Antibody variants against a Bacillota N-acetyltransferase

How does an antibody grip a surface where opposite charges sit side by side? On this N-acetyltransferase from Bacillota, the site centered on a helix bearing both arginines and glutamates, flanked by loops with prolines and further acidic residues. Covering such groups costs them their contact with water, a loss that a binder has to repay.

Target sequence: MDTVYWIETPRLRLRCLTPEDAPALWSCRNDPLCAQYQHWADTSPEAIRQWIEQFRSCRFLSQEPEQHYAICQKEGQMVGDLSWFYNPSDRCITLGYTIARPYQRKGYAFEILSALIRRAREEFPMLDLVALVEPENIPSIRLLEKLGFQQECWAEKIHSFIYSIPAENQNGADAL

Starting antibody Fv: VH: QVQLQESGPGLVKPSQTLSLTCSFSGFSEPVSSISAGWIRQPSGKGLEWLAYIRRANITKYNPSLKSRLTISKDTSKNQVSLKITSVTAADTAVYFCARIRRYIFMYWGQGTLVTVSS VL: DIQMTQSTSSLSASVGDRVTITCRASQRIYIFAAWYQQKPGKAVKLLIYYAAVLQSGVPSRFSGSGSGTDYTLTISSLQQEDFATYFCQQDDKFPFTFGQGTKLEIK

Modelled complex:
């Protein structure tokens, strides 16, 4: 059985996490430059392995509360990860992402997120897409703006801006 | 086996409304969940995108024809329709419908010729 | 509007040849280019999307490349069934726009 790829782009594929991703994920989550705007509680090798096991049986375009995916090169090397949180009471999907330091500044986040956003808008045009970003994380803010997100508000409790692409049925139909 | 088939009047007089219908078969999804659009090709000219319609009846129109175009779905007939008002000879073309995925025209019909003439 | 330009309107080649068809966007469209094949009397067929991703069911002799304003479709070993007109398309910004087409004629 071949690995199921949920998204394919020129350089990247989106797939479920596998146990073989643990070293790359551990390295990213314990790299200070990858972690500086993240609030991961337990990044020990065992915690990461257990976290992968919890989410490896993933579903795509899911209305379950939480899904996580590996972002990988065509040859299989994990270069980052992507998080998908469905919140029906807020009528939104919240997206999280991280690219490991050796693979940054190659346009990888834009490439995979552009494709994911198009799939999400096709399947769930009635939901807002949301991302959270600390104000000091300028590269992520620029990426979100390039992807079509707009700054919506400030969330003091989590020291983050809330960025969104509004649901299309609410006068947001021109967001490409 | 996925198929799209355009149906149209063949001949339309100037100033009238051109009505086109696209029938969908072989899709596992109902037409209410399918994104579809229309493209035309005047004789000896390139392809011109006209409109699309997506889930929840979200529509988008080519600005060059926007006030004259209406795209709609009929879920009971498994069809998508396009109307163009106030036609002129410049609207003579082969008209294609297509299934859209990721803003890409994934499956096309064979096209139907519409001639606008007195 | 983003103009898509295919500078070659007609191209002749023999079975077995490697063929490259080019397309230029009037501004940067990143990966948001697609390629289509049109044959008389048949439905238009999607070949390539996102500049380089091969559509399911398309023969592997077809490939695409490009990431800025210059895009190519390559047929690595031309077959008789590849006689057709080929169009590029951008889907980065509305309105969606197409190149004028390149007619591939087999000698």

All structures and binding changes here were computed from modelled interfaces, and none was measured. Antibody residues are marked HC (heavy chain) or LC (light chain), and unmarked residues belong to the target. Numbering is sequential along each chain. Each mutant was built on, and compared with, the best design so far, called the template.

1. HC A56->S + HC K60->R was predicted to impair binding severely. In the template, these CDR-H2 residues contributed little direct contact: HC A56 had no steady partner, and HC K60 only grazed A173 and D174. The mutant could not be placed reliably on the target, so the contacts did not explain why such mild swaps cost so much.

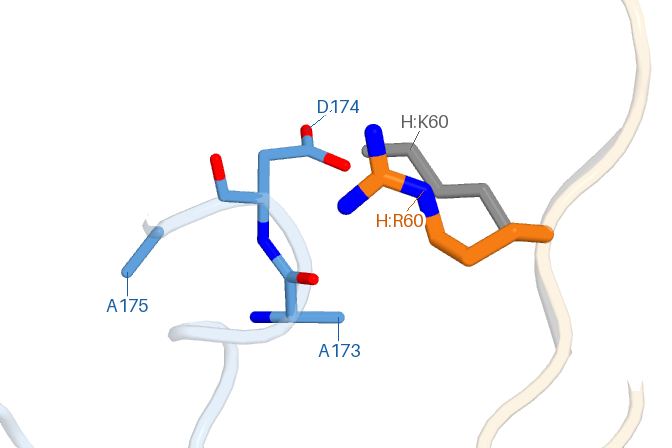
HC K60->R is overlaid on the template's pose near target A173, D174 and A175, with the old side chain gray, the new one orange and target residues blue. Only one of the repeated predictions is pictured each time, with dashes for its possible hydrogen bonds; the description keeps to bonds found in a majority of the models.

2. HC R54->N + LC Y30->D outperformed the template in silico by a wide margin. In CDR-H2, HC N54 replaced a salt bridge to E168 with a hydrogen bond. In CDR-L1, LC D30 still lay against F110 but lacked the tyrosine's contact with K146. Nearby, HC A56 took over from HC I58 against P125, and HC Y103 gained a hydrogen bond to E168. The shorter side chains may have let the loops settle better, though neither swap could be credited separately. Both were carried forward.

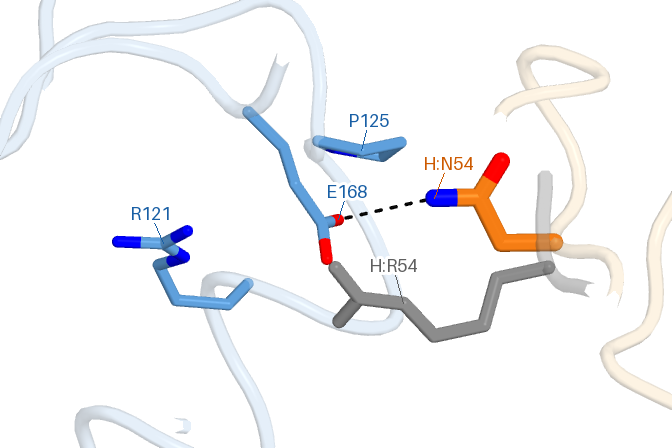
HC R54->N is shown with target R121, P125 and E168.

3. HC I58->K + LC F32->W was predicted to destabilize the complex greatly. HC I58 in CDR-H2 had rested against E168 and N169, and LC F32 in CDR-L1 against S114 and R118 on the helix. No dependable binding pose emerged for the mutant. An indole may have been too bulky beside the helix, or a flexible, charged lysine a poor substitute for isoleucine's compact surface.

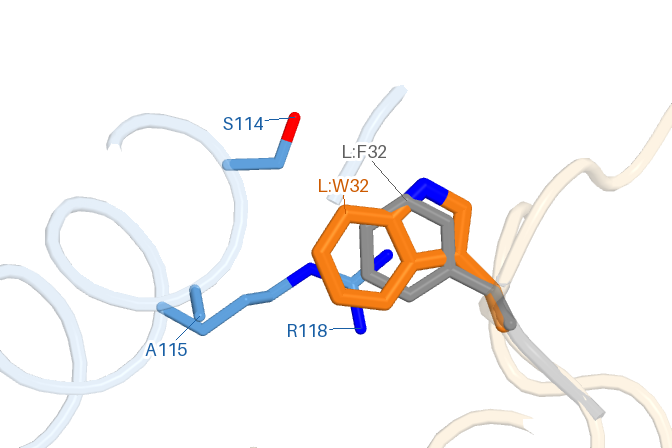
LC F32->W is overlaid on the template's pose beside target S114, A115 and R118.

4. HC Y103->R was predicted to be strongly deleterious. This CDR-H3 tyrosine had leaned on R118 and L176 while hydrogen bonding to E168, and with arginine there the antibody's placement became uncertain. Although arginine could in principle pair with E168, it removed the aromatic ring and probably brought a repelling positive charge up to R118.

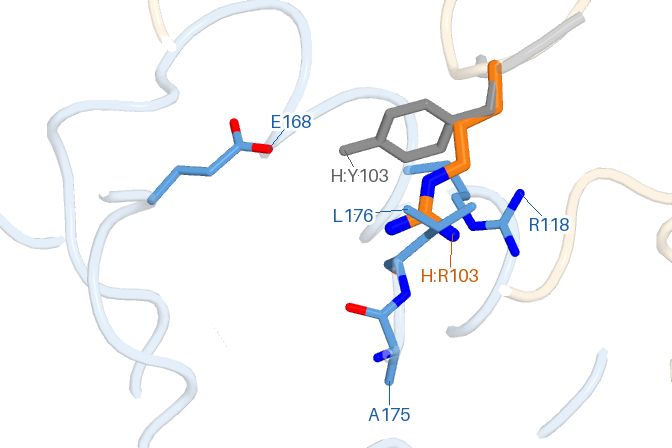
HC Y103->R is superimposed on the template's pose among target R118, E168, A175 and L176.

5. HC M106->A + LC F96->W was predicted to improve binding. HC position 106, in CDR-H3, made no lasting target contact before or after. In CDR-L3, LC F96 had brushed L176, while the tryptophan had no steady partner. Direct contacts therefore did not explain the gain, which might have come from packing within the antibody. This mutant became the template.

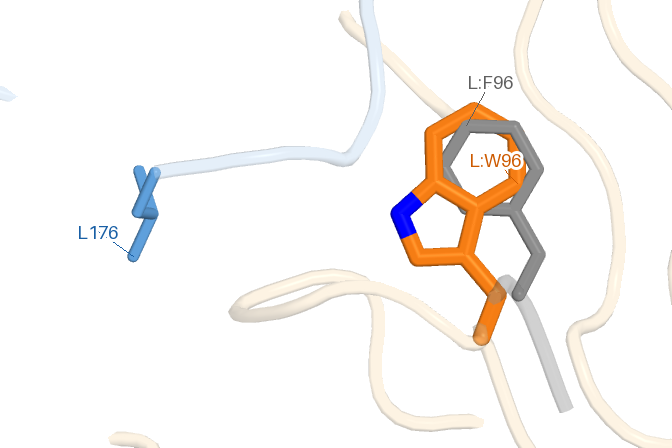
LC F96->W is shown with target L176.

6. With HC K60->M + LC F32->Q, the antibody was predicted to bind far more weakly. In this template, HC K60 donated a hydrogen bond to the backbone of A173, which a methionine side chain cannot do. Glutamine removed the flat ring that LC F32 laid against S114 and R118. The mutant had no trustworthy pose, and either loss could have been responsible.

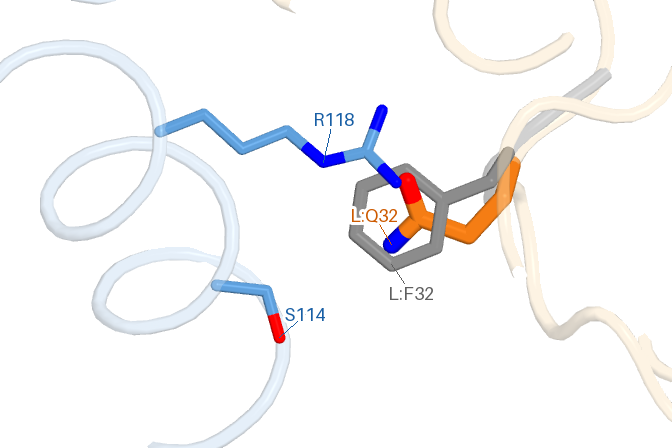
LC F32->Q is laid onto the template's pose next to target S114 and R118.

7. HC N54->R + LC Y50->F underperformed badly in silico. The restored HC R54 formed a salt bridge with E168 and a hydrogen bond to the backbone of R121, while LC F50 in CDR-L2 kept the contact with A115. However, the antibody shifted, parting HC A56 from P125 and breaking the bond between HC Y103 and E168. Those contacts had appeared in mutant 2, suggesting that the long arginine disturbed its neighbors, although the missing tyrosine hydroxyl could also have mattered.

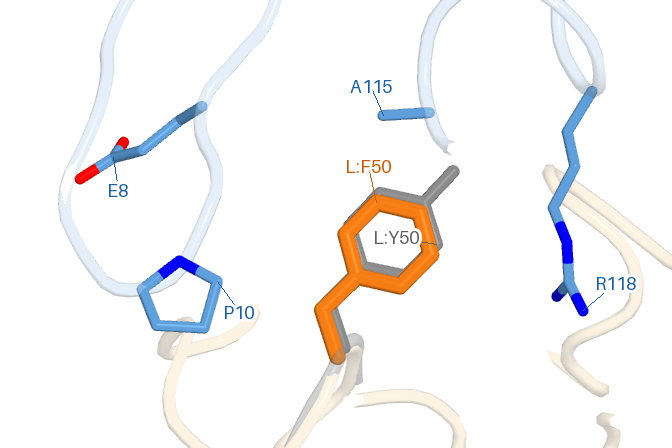
LC Y50->F is shown with target E8, P10, A115 and R118.

8. LC D91->E was predicted to impair binding. Either acid at this CDR-L3 position held R118 through a salt bridge and a hydrogen bond from its own backbone, and the mutant even added a salt bridge from LC D92 to R118. The contacts thus gave no clear reason for the loss. Glutamate's extra methylene may have strained a pairing that aspartate made comfortably.

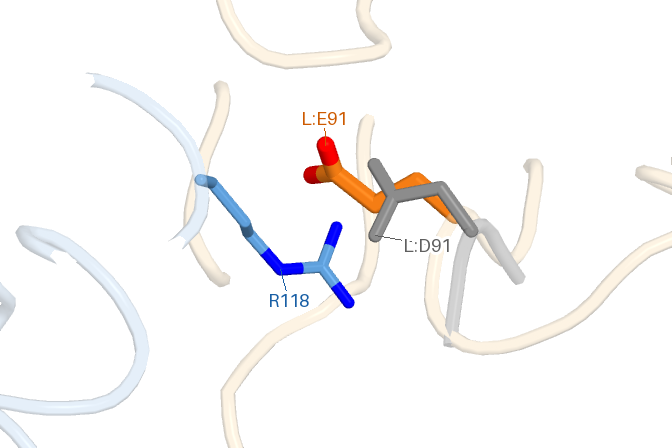
LC D91->E is shown beside target R118.

9. HC R102->Y was predicted to stabilize the complex. The CDR-H3 arginine had made a backbone hydrogen bond to R118, but it also pressed against R119, placing like charges together. Tyrosine gave up that bond and lay along R118, R119 and E122, while HC S35 in CDR-H1 gained a hydrogen bond to E122. A neutral ring probably relieved the repulsion and fitted the hydrocarbon stems of these long side chains. The swap joined the template.

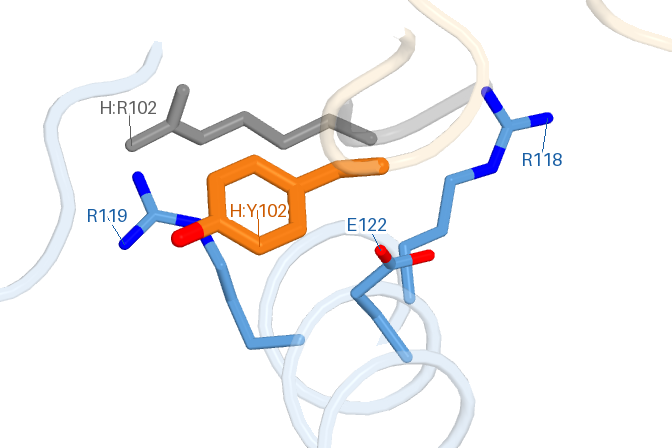
HC R102->Y is shown with target R118, R119 and E122.

10. HC Y52->R + LC D30->L was predicted to be highly deleterious. HC Y52 in CDR-H2 had only skimmed E122, whereas the arginine formed a salt bridge with E168. LC L30 touched F110 as aspartate had. The arginine may have crowded the existing partners of E168, or the lost negative charge may have been useful near K146. Whichever applied, an added salt bridge was no guarantee of a better prediction.

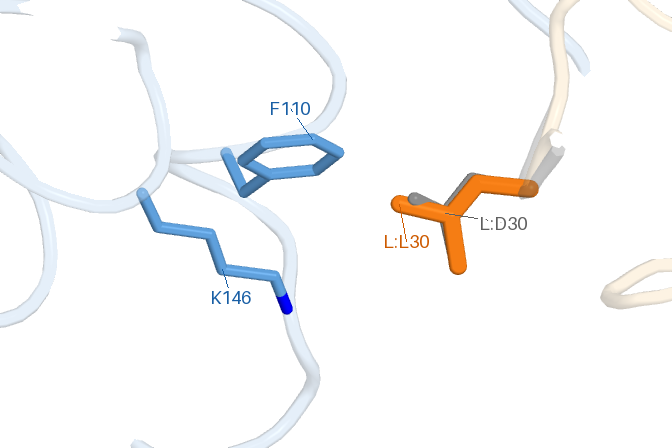
LC D30->L is shown near target F110 and K146.

11. HC I58->V was predicted to be neutral. Valine rested against E168 just as isoleucine did, so the extra carbon of isoleucine seemed dispensable while a branched, nonpolar side chain remained. The template kept HC I58.

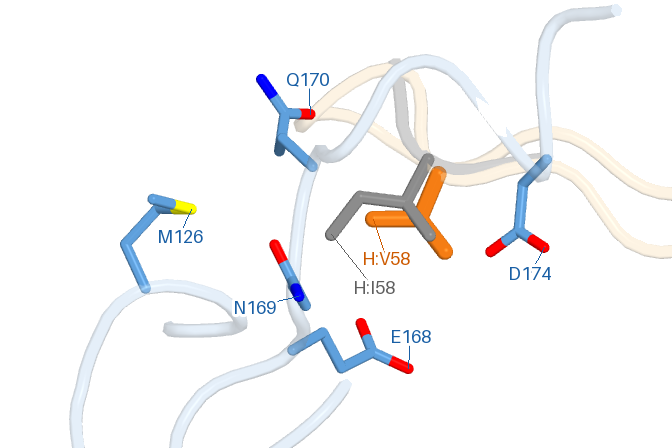
HC I58->V is shown among target M126, E168, N169, Q170 and D174.

12. HC Y52->L + HC Y102->L gave a mutant predicted to bind much more weakly. HC Y52 had made only glancing contact with E122, but HC Y102 had covered R118, R119 and E122. No reliable pose was found for the mutant. Losing the ring at HC position 102 was a plausible cause, since leucine offers no comparable flat face, but the paired swaps left that unproven.

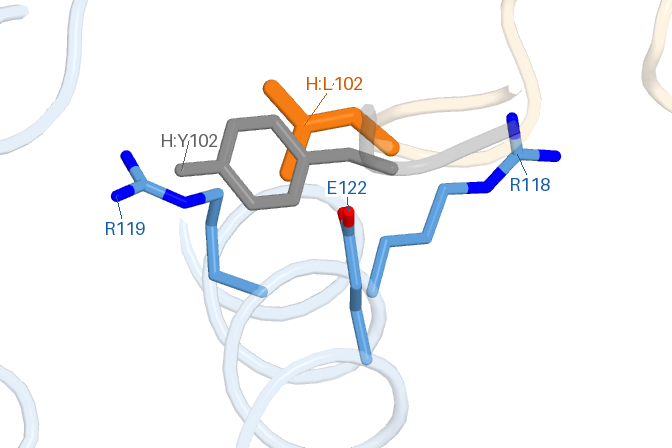
HC Y102->L is overlaid on the template's pose with target R118, R119 and E122.

13. HC I58->V + HC A106->G underperformed the template in silico. Valine again kept the contact with E168, and neither alanine nor glycine at HC position 106 engaged the target steadily. Because the valine swap alone had been neutral on the same template, glycine was the likelier cause. Its greater backbone freedom may have loosened the base of CDR-H3.

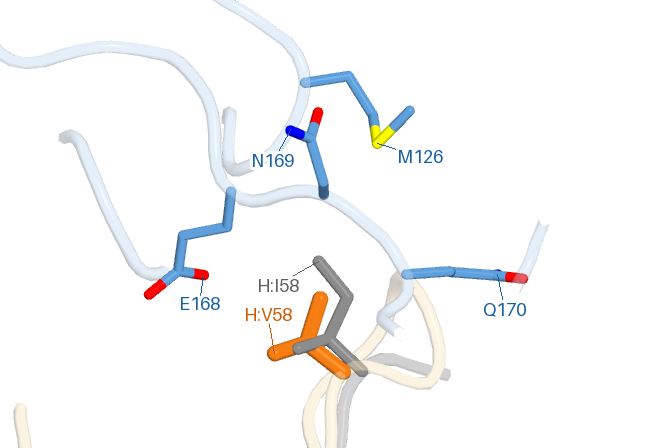
HC I58->V is shown with target M126, E168, N169 and Q170.

14. LC I31->W was predicted to destabilize the complex. In CDR-L1, tryptophan retained isoleucine's contact with P10 and also reached E111, while LC F94 came to rest on L176. These added contacts did not account for the decline. The large ring may have fitted awkwardly between the target's loop and helix.

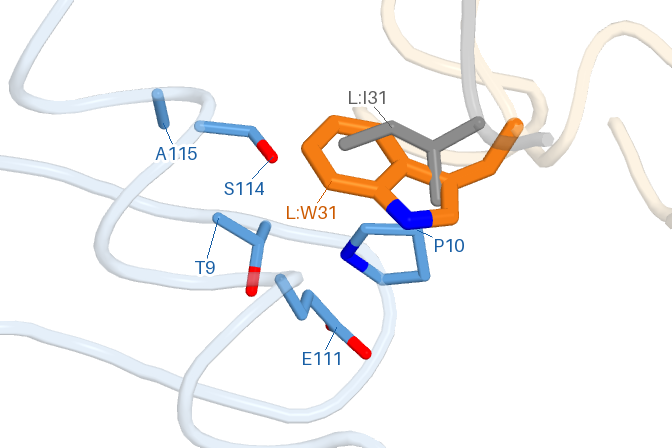
LC I31->W is shown among target T9, P10, E111, S114 and A115.

15. LC I31->L was predicted to impair binding sharply. Leucine touched E111 instead of P10, and the antibody moved on the target. Isoleucine and leucine are the same size but branch at different carbons, so shape probably mattered here. Tryptophan had kept the P10 contact and cost less, consistent with that contact helping to position the light chain.

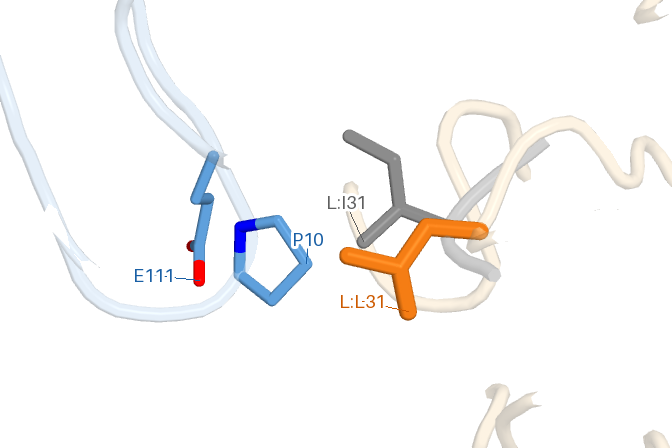
LC I31->L is shown with target P10 and E111.

The best design overall was mutant 9, which carried HC R54->N + HC R102->Y + HC M106->A + LC Y30->D + LC F96->W. It was predicted to bind far more tightly than the starting antibody, and its interface was modelled with confidence.

Final antibody Fv: VH: QVQLQESGPGLVKPSQTLSLTCSFSGFSEPVSSISAGWIRQPSGKGLEWLAYINRANITKYNPSLKSRLTISKDTSKNQVSLKITSVTAADTAVYFCARIRYYIFAYWGQGTLVTVSS VL: DIQMTQSTSSLSASVGDRVTITCRASQRIDIFAAWYQQKPGKAVKLLIYYAAVLQSGVPSRFSGSGSGTDYTLTISSLQQEDFATYFCQQDDKFPWTFGQGTKLEIK

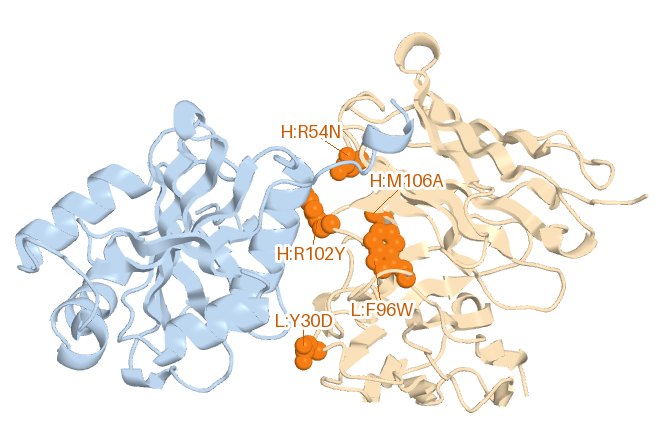
The whole final complex is shown with the target pale blue, the antibody pale orange and side chains that differ from the start as orange spheres.

Against the target's charged helix, the predictions favored aromatic rings and a short acid. HC Y102 spanned R118, R119 and E122, while HC Y103 and LC F32 flanked R118 and LC D91 paired with its charge. HC S35 hydrogen bonded to E122 and HC R55 formed a salt bridge with E123, although neither position was varied.

Around the helix, the predictions favored compact side chains. The best design met E168 with polar HC N54 and branched HC I58, where valine served about equally well. It set small HC A56 against P125 and M126, LC D30 against F110, and LC I31 against P10 alongside LC A52 and LC V53. Away from steady target contact, HC A106 and LC W96 were favored as a pair.

The predictions argued against arginine at HC positions 102 and 103, a longer acid at LC position 91, leucine or tryptophan at LC position 31, and probably glycine at HC position 106. Arginine at HC position 52 or 54 and replacements for LC F32 also looked unfavorable, though that evidence came only from paired swaps.